# Changes to a minibinder for a DUF2267 domain-containing protein

The target was a DUF2267 domain-containing protein from Hyphomicrobiales.

Target sequence: MAGTSISTLTHSAQQAQEWVNELALDLSWSHPRAYRLLRCVLHQIRDWLPQEEMADLSAQLPTLIRGVYFEGWDPLVPPVWERLRVVSE

Starting minibinder, 93 residues: DFEVKGNVRLQRLPDDSTRIIIEFPPGDGKPDVLDVEAPDPKSVREIIELAGRQLLKALKLLKGYFKEPEVTVESLTREGDSYLVVFRVRDVD

Modelled complex:
């Protein structure tokens, strides 16, 4: 926890809230409902991408959203993209 | 009561498009379920179209990965009380 202002934690929460707010506004949905869709989409993308790209995407996510992105992740399951390539070969 | 539950999956295709498959029964690992408000069967079509727009909005949050994504419904099949929806995601480089 170097650096170590309350503003760092507040910024992380604000970024996560902004993603949910934007989605909820665009869909005219409640915030909890928009959050559930976001989580579902993030998990599907996480499981689809090759390992390097999955990690690169996580670096673009706000810190709290990155936590959601990795929730329930099973590293032993190969990415769908890599399995699709093997089947097509 | 009527509920629509499924997982959204993305598949990258050789023609540089991405396919999304929503599986209505969960898989073995109990994947995340899309819990959509669906009060009756008459409104299911609107939910599916809204889900497509929802997917597009969520994809646009990932601007570093998708430049200008498009989401279309590739197929919609009714199976009993459930629906199998396949979305196609295409990104313009």
């Amino acid at each position: 926890m170097a650096g170590t202002s309350i503003s760092t934690l507040t910024h992380s929460a604000q970024q996560a809230q902004e993603w949910v707010n934007e989605l909820a506004l665009d869909l005219s949905w409640s915030h909890p409902r928009a959050y559930r869709l976001l989580r579902c989409v993030l998990h599907q993308i996480r499981d689809w991408l090759p390992q390097e790209e999955m990690a690169d995407l996580s670096a673009q996510l706000p810190t709290l959203i990155r936590g959601v992105y990795f929730e329930g992740w099973d590293p032993l399951v190969p990415p769908v993209w890599e399995r699709l390539r093997v089947v097509s070969e | 009561d009527f509920e629509v539950k499924g997982n959204v999956r993305l598949q990258r295709l050789p023609d540089d498009s991405t396919r999304i498959i929503i599986e209505f029964p969960p898989g073995d690992g109990k994947p995340d379920v899309l819990d959509v408000e669906a009060p009756d069967p008459k409104s299911v079509r609107e939910i599916i179209e809204l889900a497509g727009r929802q997917l597009l909005k969520a994809l646009k949050l990932l601007k570093g990965y998708f430049k200008e994504p498009e989401v279309t419904v590739e197929s919609l099949t009714r199976e009993g009380d459930s629906y199998l929806v396949v979305f196609r995601v295409r990104d313009v480089d």

All structures and binding outcomes here are computed predictions, and none was measured in an experiment.

## The binder's strands and the loop after its helix

The first mutant, D32L+L62W, lowered predicted affinity. It removed a charge from the binder's third strand and put a bulky ring in the loop after its helix. Neither the starting design nor the mutant had a reliable placement on the target, so contacts could not explain the fall. The start remained the incumbent, the best design so far.

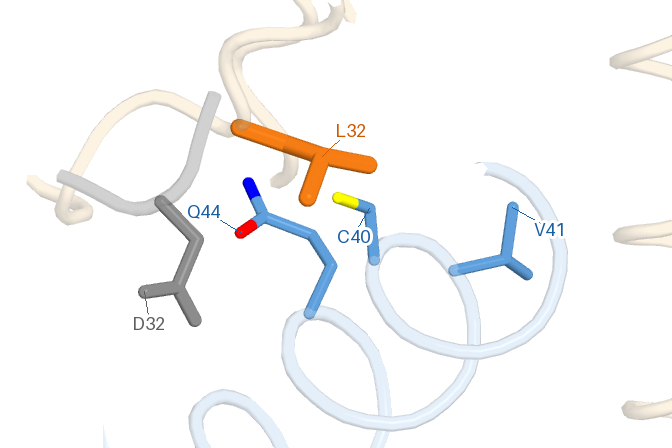
D32L near target Cys40, Val41 and Gln44, with the old binder overlaid on the new pose; close-ups show the old side chain in gray, the new in orange and target residues in blue. Only one of the repeated predictions is pictured each time, with dashes for its possible hydrogen bonds; the text goes by what most predictions agree on, which may be fewer bonds.

Predicted affinity also fell with L34R. A long, positively charged side chain replaced a hydrophobic one on the third strand, but the binder's position stayed uncertain and no contact could be blamed.

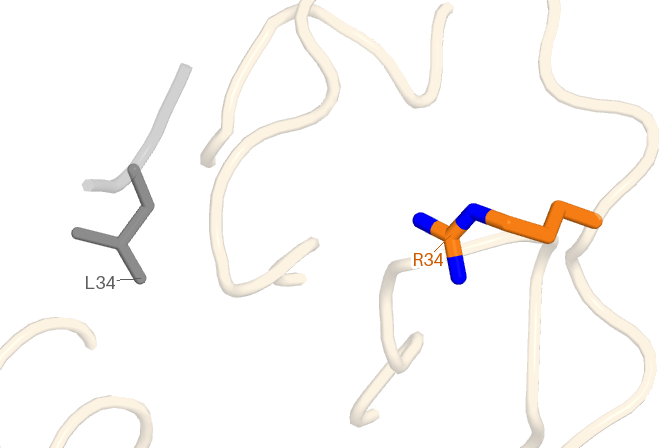
L34R, with the old binder overlaid on the new pose and no target residue near enough to draw.

With V4I, predicted affinity rose sharply, and the mutant became the incumbent. The binder now had a well-defined position, in which Ile4 on its first strand lay against target Gln44. Isoleucine keeps valine's strand-friendly branching and adds one carbon, and that extra reach may have helped the strand settle against the target's helix.

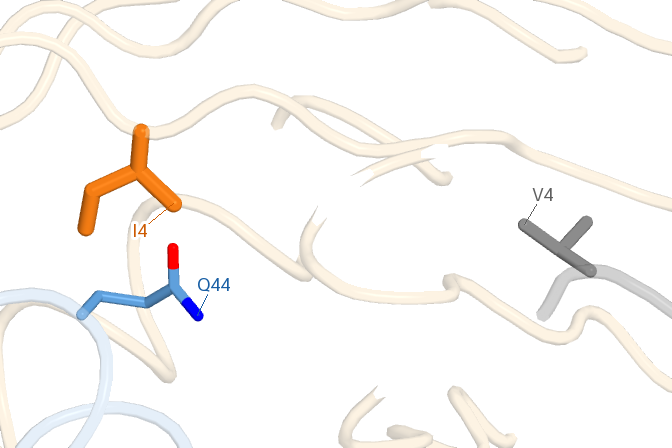
V4I beside target Gln44, with the old binder overlaid on the new pose.

## The helix and the loops

K57A raised predicted affinity and was carried forward. In the binder's helix, Lys57 had rested against target Asp26 and Leu27, forming a salt bridge with the aspartate; alanine kept only the Leu27 contact. Elsewhere, binder Leu61 gained a contact with target Leu38, and binder Lys63 formed a salt bridge with target Glu22. Binder Leu34 and Glu37 lost their packing against target Trp29 and Arg33, respectively. The small, helix-favoring alanine may have let the helix seat differently, outweighing the lost contacts.

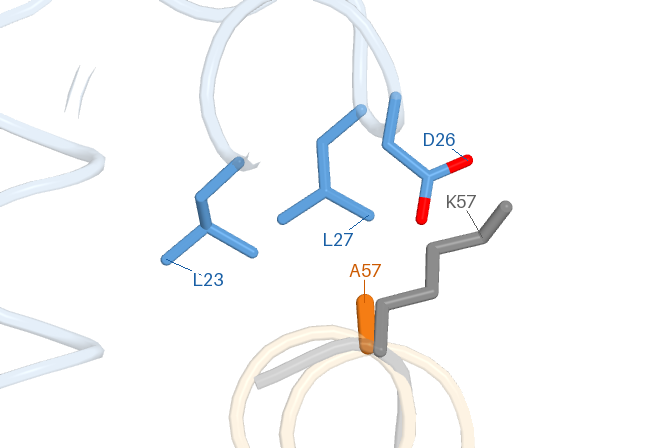
K57A with target Leu23, Asp26 and Leu27.

The double mutant G29R+L55M brought another rise in predicted affinity and took over as the incumbent. Binder loop position 29 had no lasting target contact as glycine or arginine. In the helix, Leu55 had only grazed target Leu37 and Val41, whereas Met55 nestled against Val41. A flexible hydrophobic side chain plausibly suited that nonpolar patch, but neither change was tested alone.

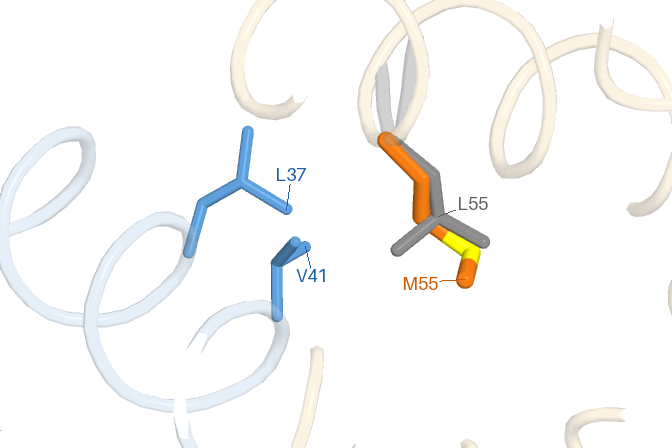
L55M with target Leu37 and Val41.

G64L left predicted affinity about level and was not kept. In the loop after the binder's helix, leucine turned glycine's faint contact with target Gln60 into proper packing. Covering this polar residue with a hydrophobic group apparently offered little.

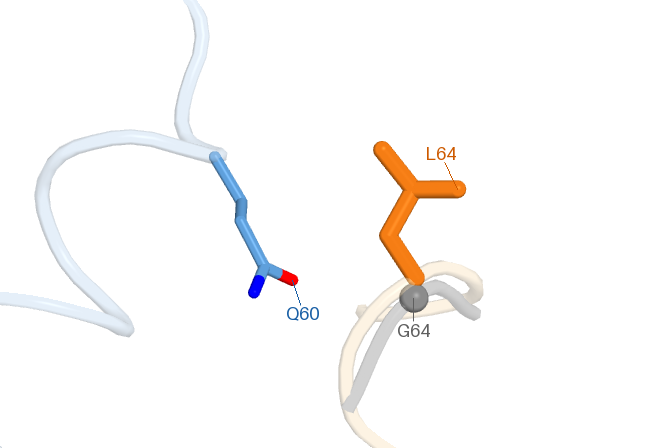
G64L beside target Gln60.

Predicted affinity rose with D1S, which joined the incumbent. The change removed a negatively charged side chain from the binder's N terminus. Aspartate and serine both merely brushed target Trp48, so the contacts did not explain the gain.

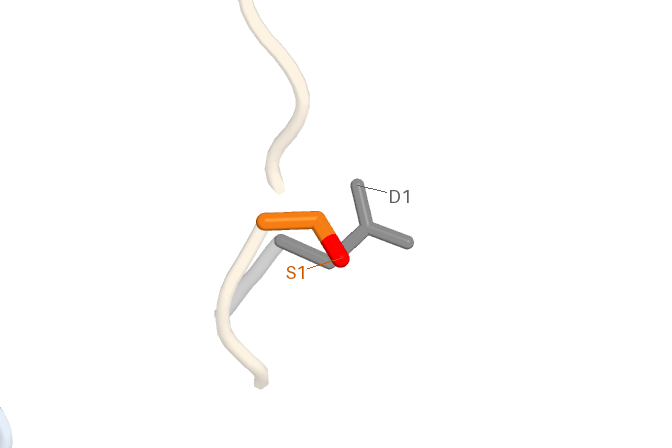
D1S, with no target residue near enough to draw.

For Y65W, predicted affinity hardly moved, and the incumbent stood. Binder Tyr65, in the loop after the helix, had lain against target Leu49 and Leu57 and hydrogen-bonded to Gln60 through the backbone. Tryptophan kept both leucine contacts and spread onto target Glu53, Asp56 and Gln60, but lost the hydrogen bond. The added surface was polar, perhaps a poor match for a large aromatic ring.

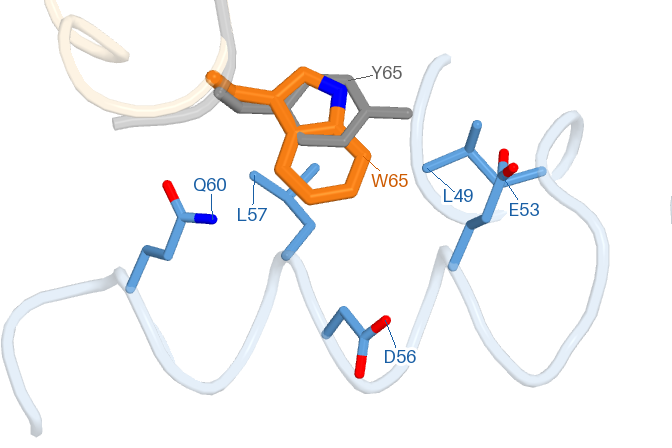
Y65W among target Leu49, Glu53, Asp56, Leu57 and Gln60.

Q54D caused a steep fall in predicted affinity. Gln54 in the binder's helix had been tucked against target Leu27 and Trp29; with aspartate, the whole binder lost its reliable placement. Aspartate is shorter, holds its charge close to the backbone and favors helices less, any of which could have hurt beside these hydrophobic residues.

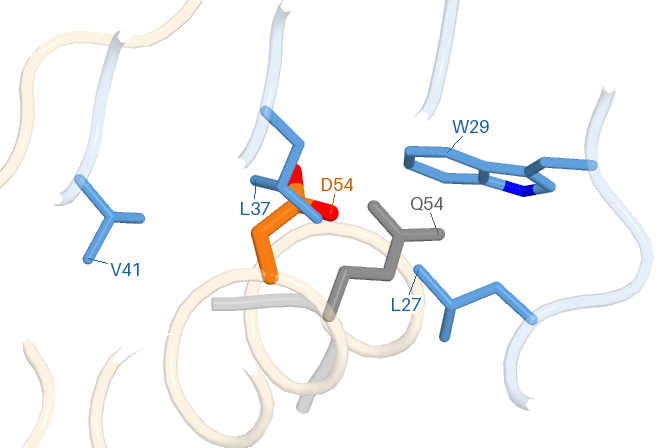
Q54D, overlaid on the incumbent's pose, with target Leu27, Trp29, Leu37 and Val41.

Predicted affinity dropped heavily with Q54L+L62K, and the binding position again became uncertain. Before the changes, binder Gln54 had met target Leu27 and Trp29, and binder Leu62 had sat against target Trp19 and Leu42. Placing a charged lysine in that hydrophobic site was a plausible cause, though its effect could not be separated from that of the leucine at 54.

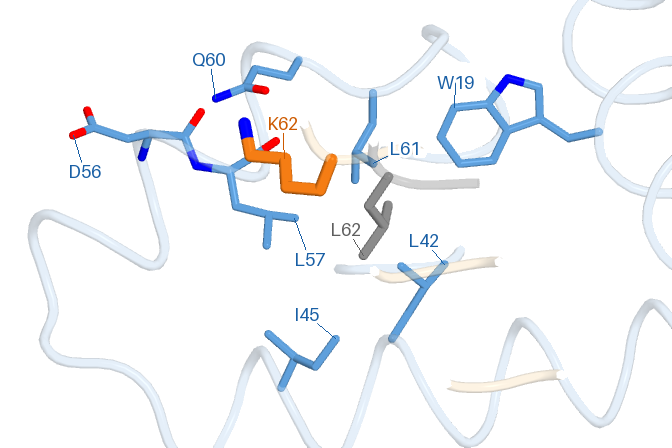
L62K, overlaid on the incumbent's pose, with target Trp19, Leu42, Ile45, Asp56, Leu57, Gln60 and Leu61.

G27E lowered predicted affinity and was dropped. Neither residue at this binder loop position held a consistent contact with the target, so the interface gave no explanation. The loop may have needed glycine's backbone freedom.

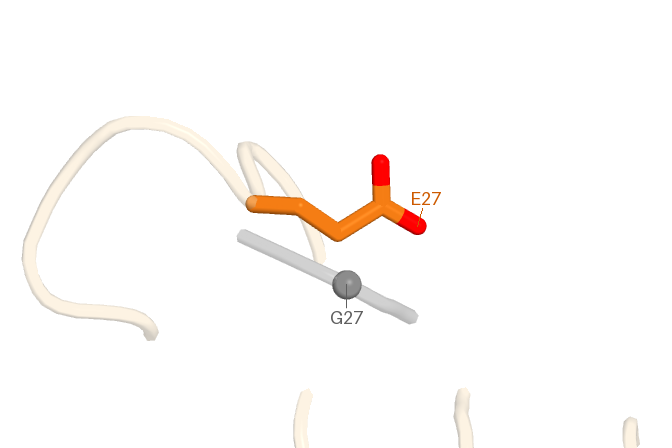
G27E, with no target residue near enough to draw.

## Around target Arg33, Trp29 and the nearby hydrophobic surface

E37D made no real difference to predicted affinity. On the binder's third strand, Glu37 had made only glancing contact with target Arg33, while the shorter aspartate formed a salt bridge with it. Such pairs often yield little when water competes for both charges, which may have applied here. The incumbent kept its glutamate.

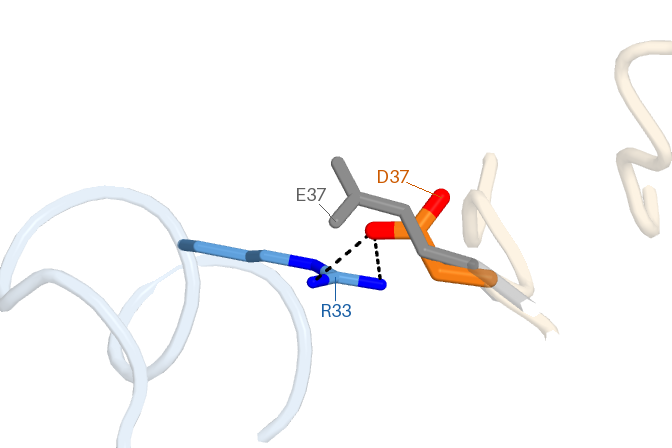
E37D beside target Arg33.

With Q54E, predicted affinity held roughly steady, and the incumbent was retained. Glutamate lay against target Leu27 and Trp29 just as glutamine had. Negative charge alone was therefore unlikely to explain the aspartate result; side-chain length or helix preference seemed to matter more.

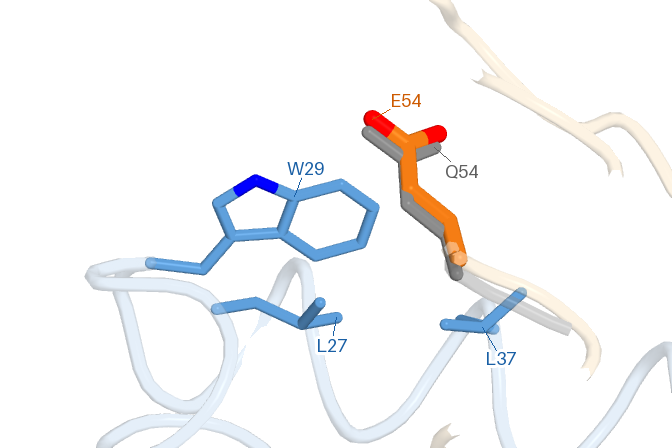
Q54E with target Leu27, Trp29 and Leu37.

E37P was likewise neutral for predicted affinity and was set aside. Proline, like glutamate, only skimmed target Arg33, while binder Leu34 regained its contact with target Trp29. Taken with E37D, this suggested that binder position 37 depended little on charge.

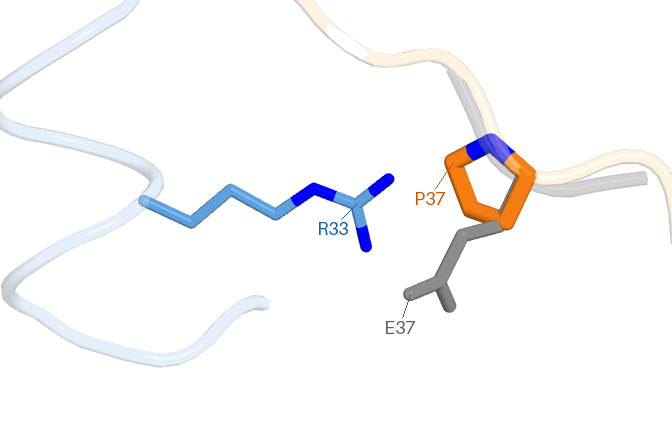
E37P beside target Arg33.

Predicted affinity stayed about the same with F66L, which was not adopted. Phe66, in the binder loop after the helix, had leaned on target Ile45, and the smaller leucine made no persistent target contact. The ring seemed dispensable, perhaps because binder Phe2 and Leu59 also covered Ile45.

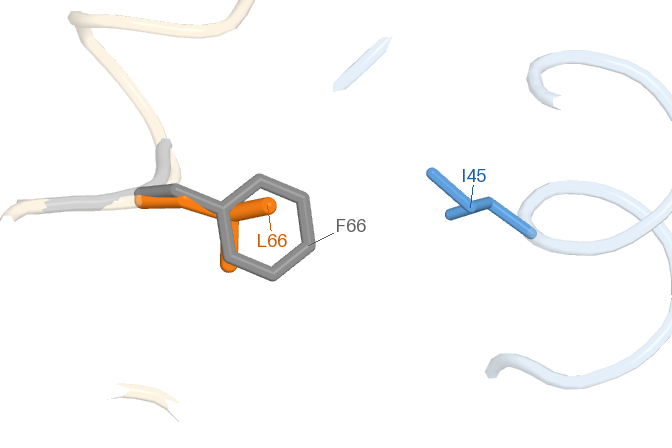
F66L near target Ile45.

M55I produced no clear shift in predicted affinity, so methionine stayed. Both side chains fitted against target Val41 from the binder's helix. The site evidently accepted a branched hydrophobic residue as readily as an unbranched one.

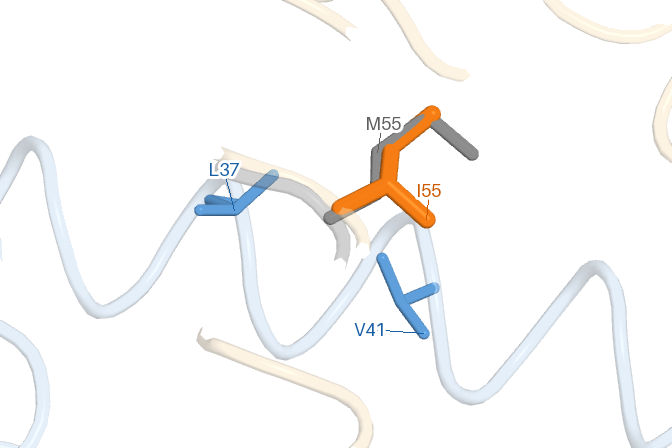
M55I with target Leu37 and Val41.

L34E+Q54H sent predicted affinity far down and left no trustworthy binding position. Binder Leu34 had been in contact with target Leu37, and binder Gln54 with target Leu27 and Trp29. A carboxylate beside leucine or a rigid ring in glutamine's place could each have disturbed the fit, and the double mutant could not distinguish them.

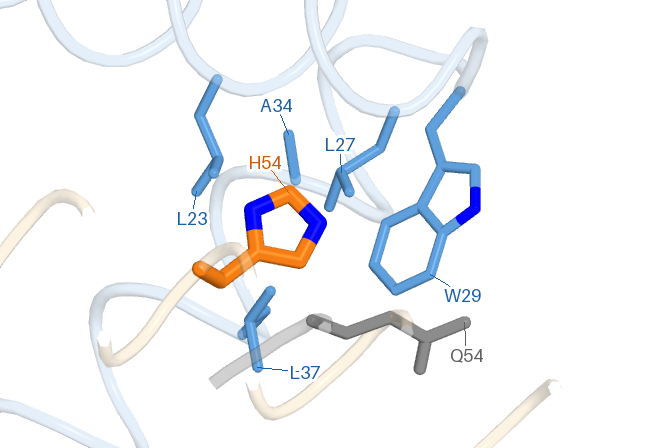
Q54H, overlaid on the incumbent's pose, with target Leu23, Leu27, Trp29, Ala34 and Leu37.

## The loop facing target Leu49 and Leu57

Y65I left predicted affinity essentially unchanged and did not replace the incumbent. Isoleucine kept tyrosine's contact with target Leu57 and rested against Gln60, but gave up the Leu49 contact and the backbone hydrogen bond. An aromatic ring did not appear necessary.

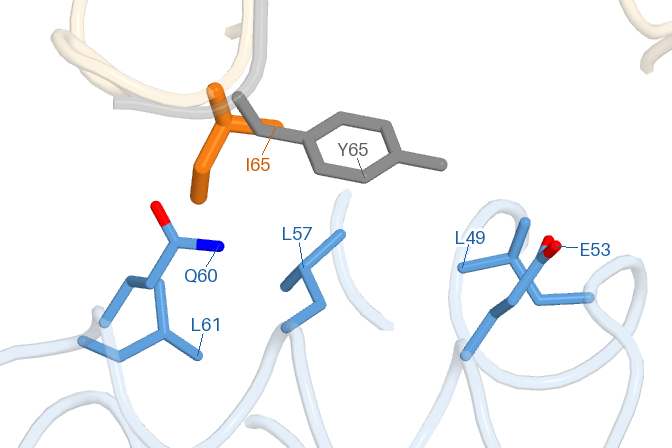
Y65I among target Leu49, Glu53, Leu57, Gln60 and Leu61.

Nor did Y65F appreciably alter predicted affinity, and tyrosine stayed. Without the hydroxyl, the ring still sat against target Leu49 and Leu57, although the backbone hydrogen bond to Gln60 was absent. Every residue tried at binder position 65 reached target Leu57, suggesting that general hydrophobic cover was sufficient.

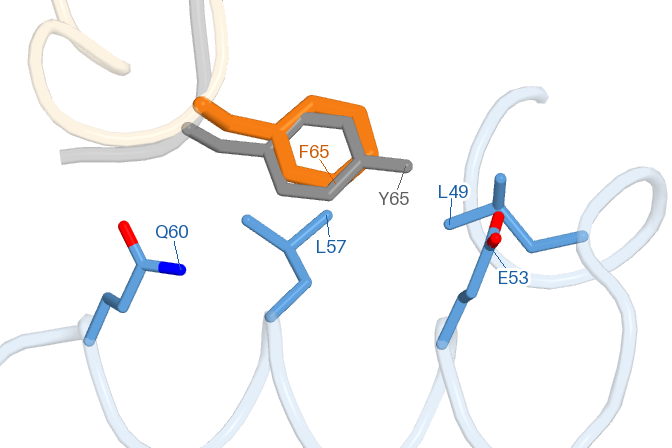
Y65F among target Leu49, Glu53, Leu57 and Gln60.

## What the target wants from a binder

The best design carried D1S+V4I+G29R+L55M+K57A. Its predicted affinity was far above that of the start, and its interface was modelled with confidence.

Final sequence: SFEIKGNVRLQRLPDDSTRIIIEFPPGDRKPDVLDVEAPDPKSVREIIELAGRQMLAALKLLKGYFKEPEVTVESLTREGDSYLVVFRVRDVD

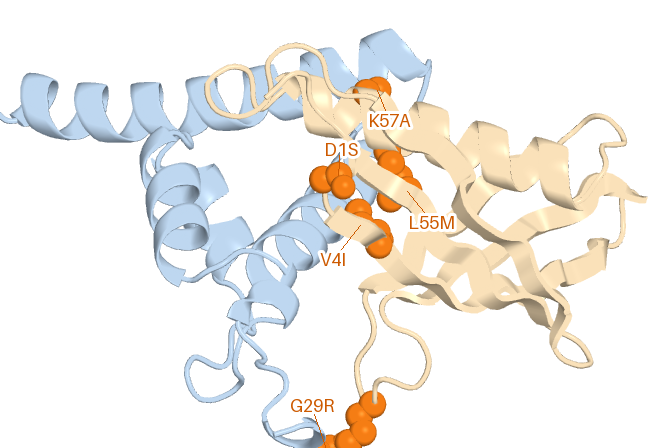
The final complex, with the target in pale blue, the binder in pale orange and side chains that differ from the start as orange spheres.

The predictions favored a mostly hydrophobic face on the binder's helix and following loop. Binder Met55, Ala58 and Leu59 gathered around target Val41, while binder Leu61 and Leu62 covered target Trp19 and nearby leucines. Position 55 accepted methionine or isoleucine. Alanine was preferred to lysine at 57, beside target Leu27, and position 54 suited glutamine or glutamate against target Leu27 and Trp29. Position 65 took varied hydrophobic side chains, and 66 tolerated leucine.

On the binder's strands, isoleucine at 4, facing target Gln44, gave the largest predicted gain. Binder Phe2 covered target Ile45 and Trp48, binder Phe24 met target Cys40 and Gln44, and binder Leu34 met target Leu37. Polar links came from binder Asp32 to target Arg39 and His43, binder Asp35 to target Arg33 through the backbone, and binder Lys63 to target Glu22. Many of these positions were never varied alone, so their roles were inferred from the modelled structure.

The predictions preferred serine to aspartate at the binder's N terminus and argued against aspartate at 54 and glutamate at 27. They also cautioned against charges at binder Leu34 and Leu62, though that evidence came from double mutants or designs without a reliable placement. Extra contacts with target Arg33 or Gln60 brought no clear predicted benefit.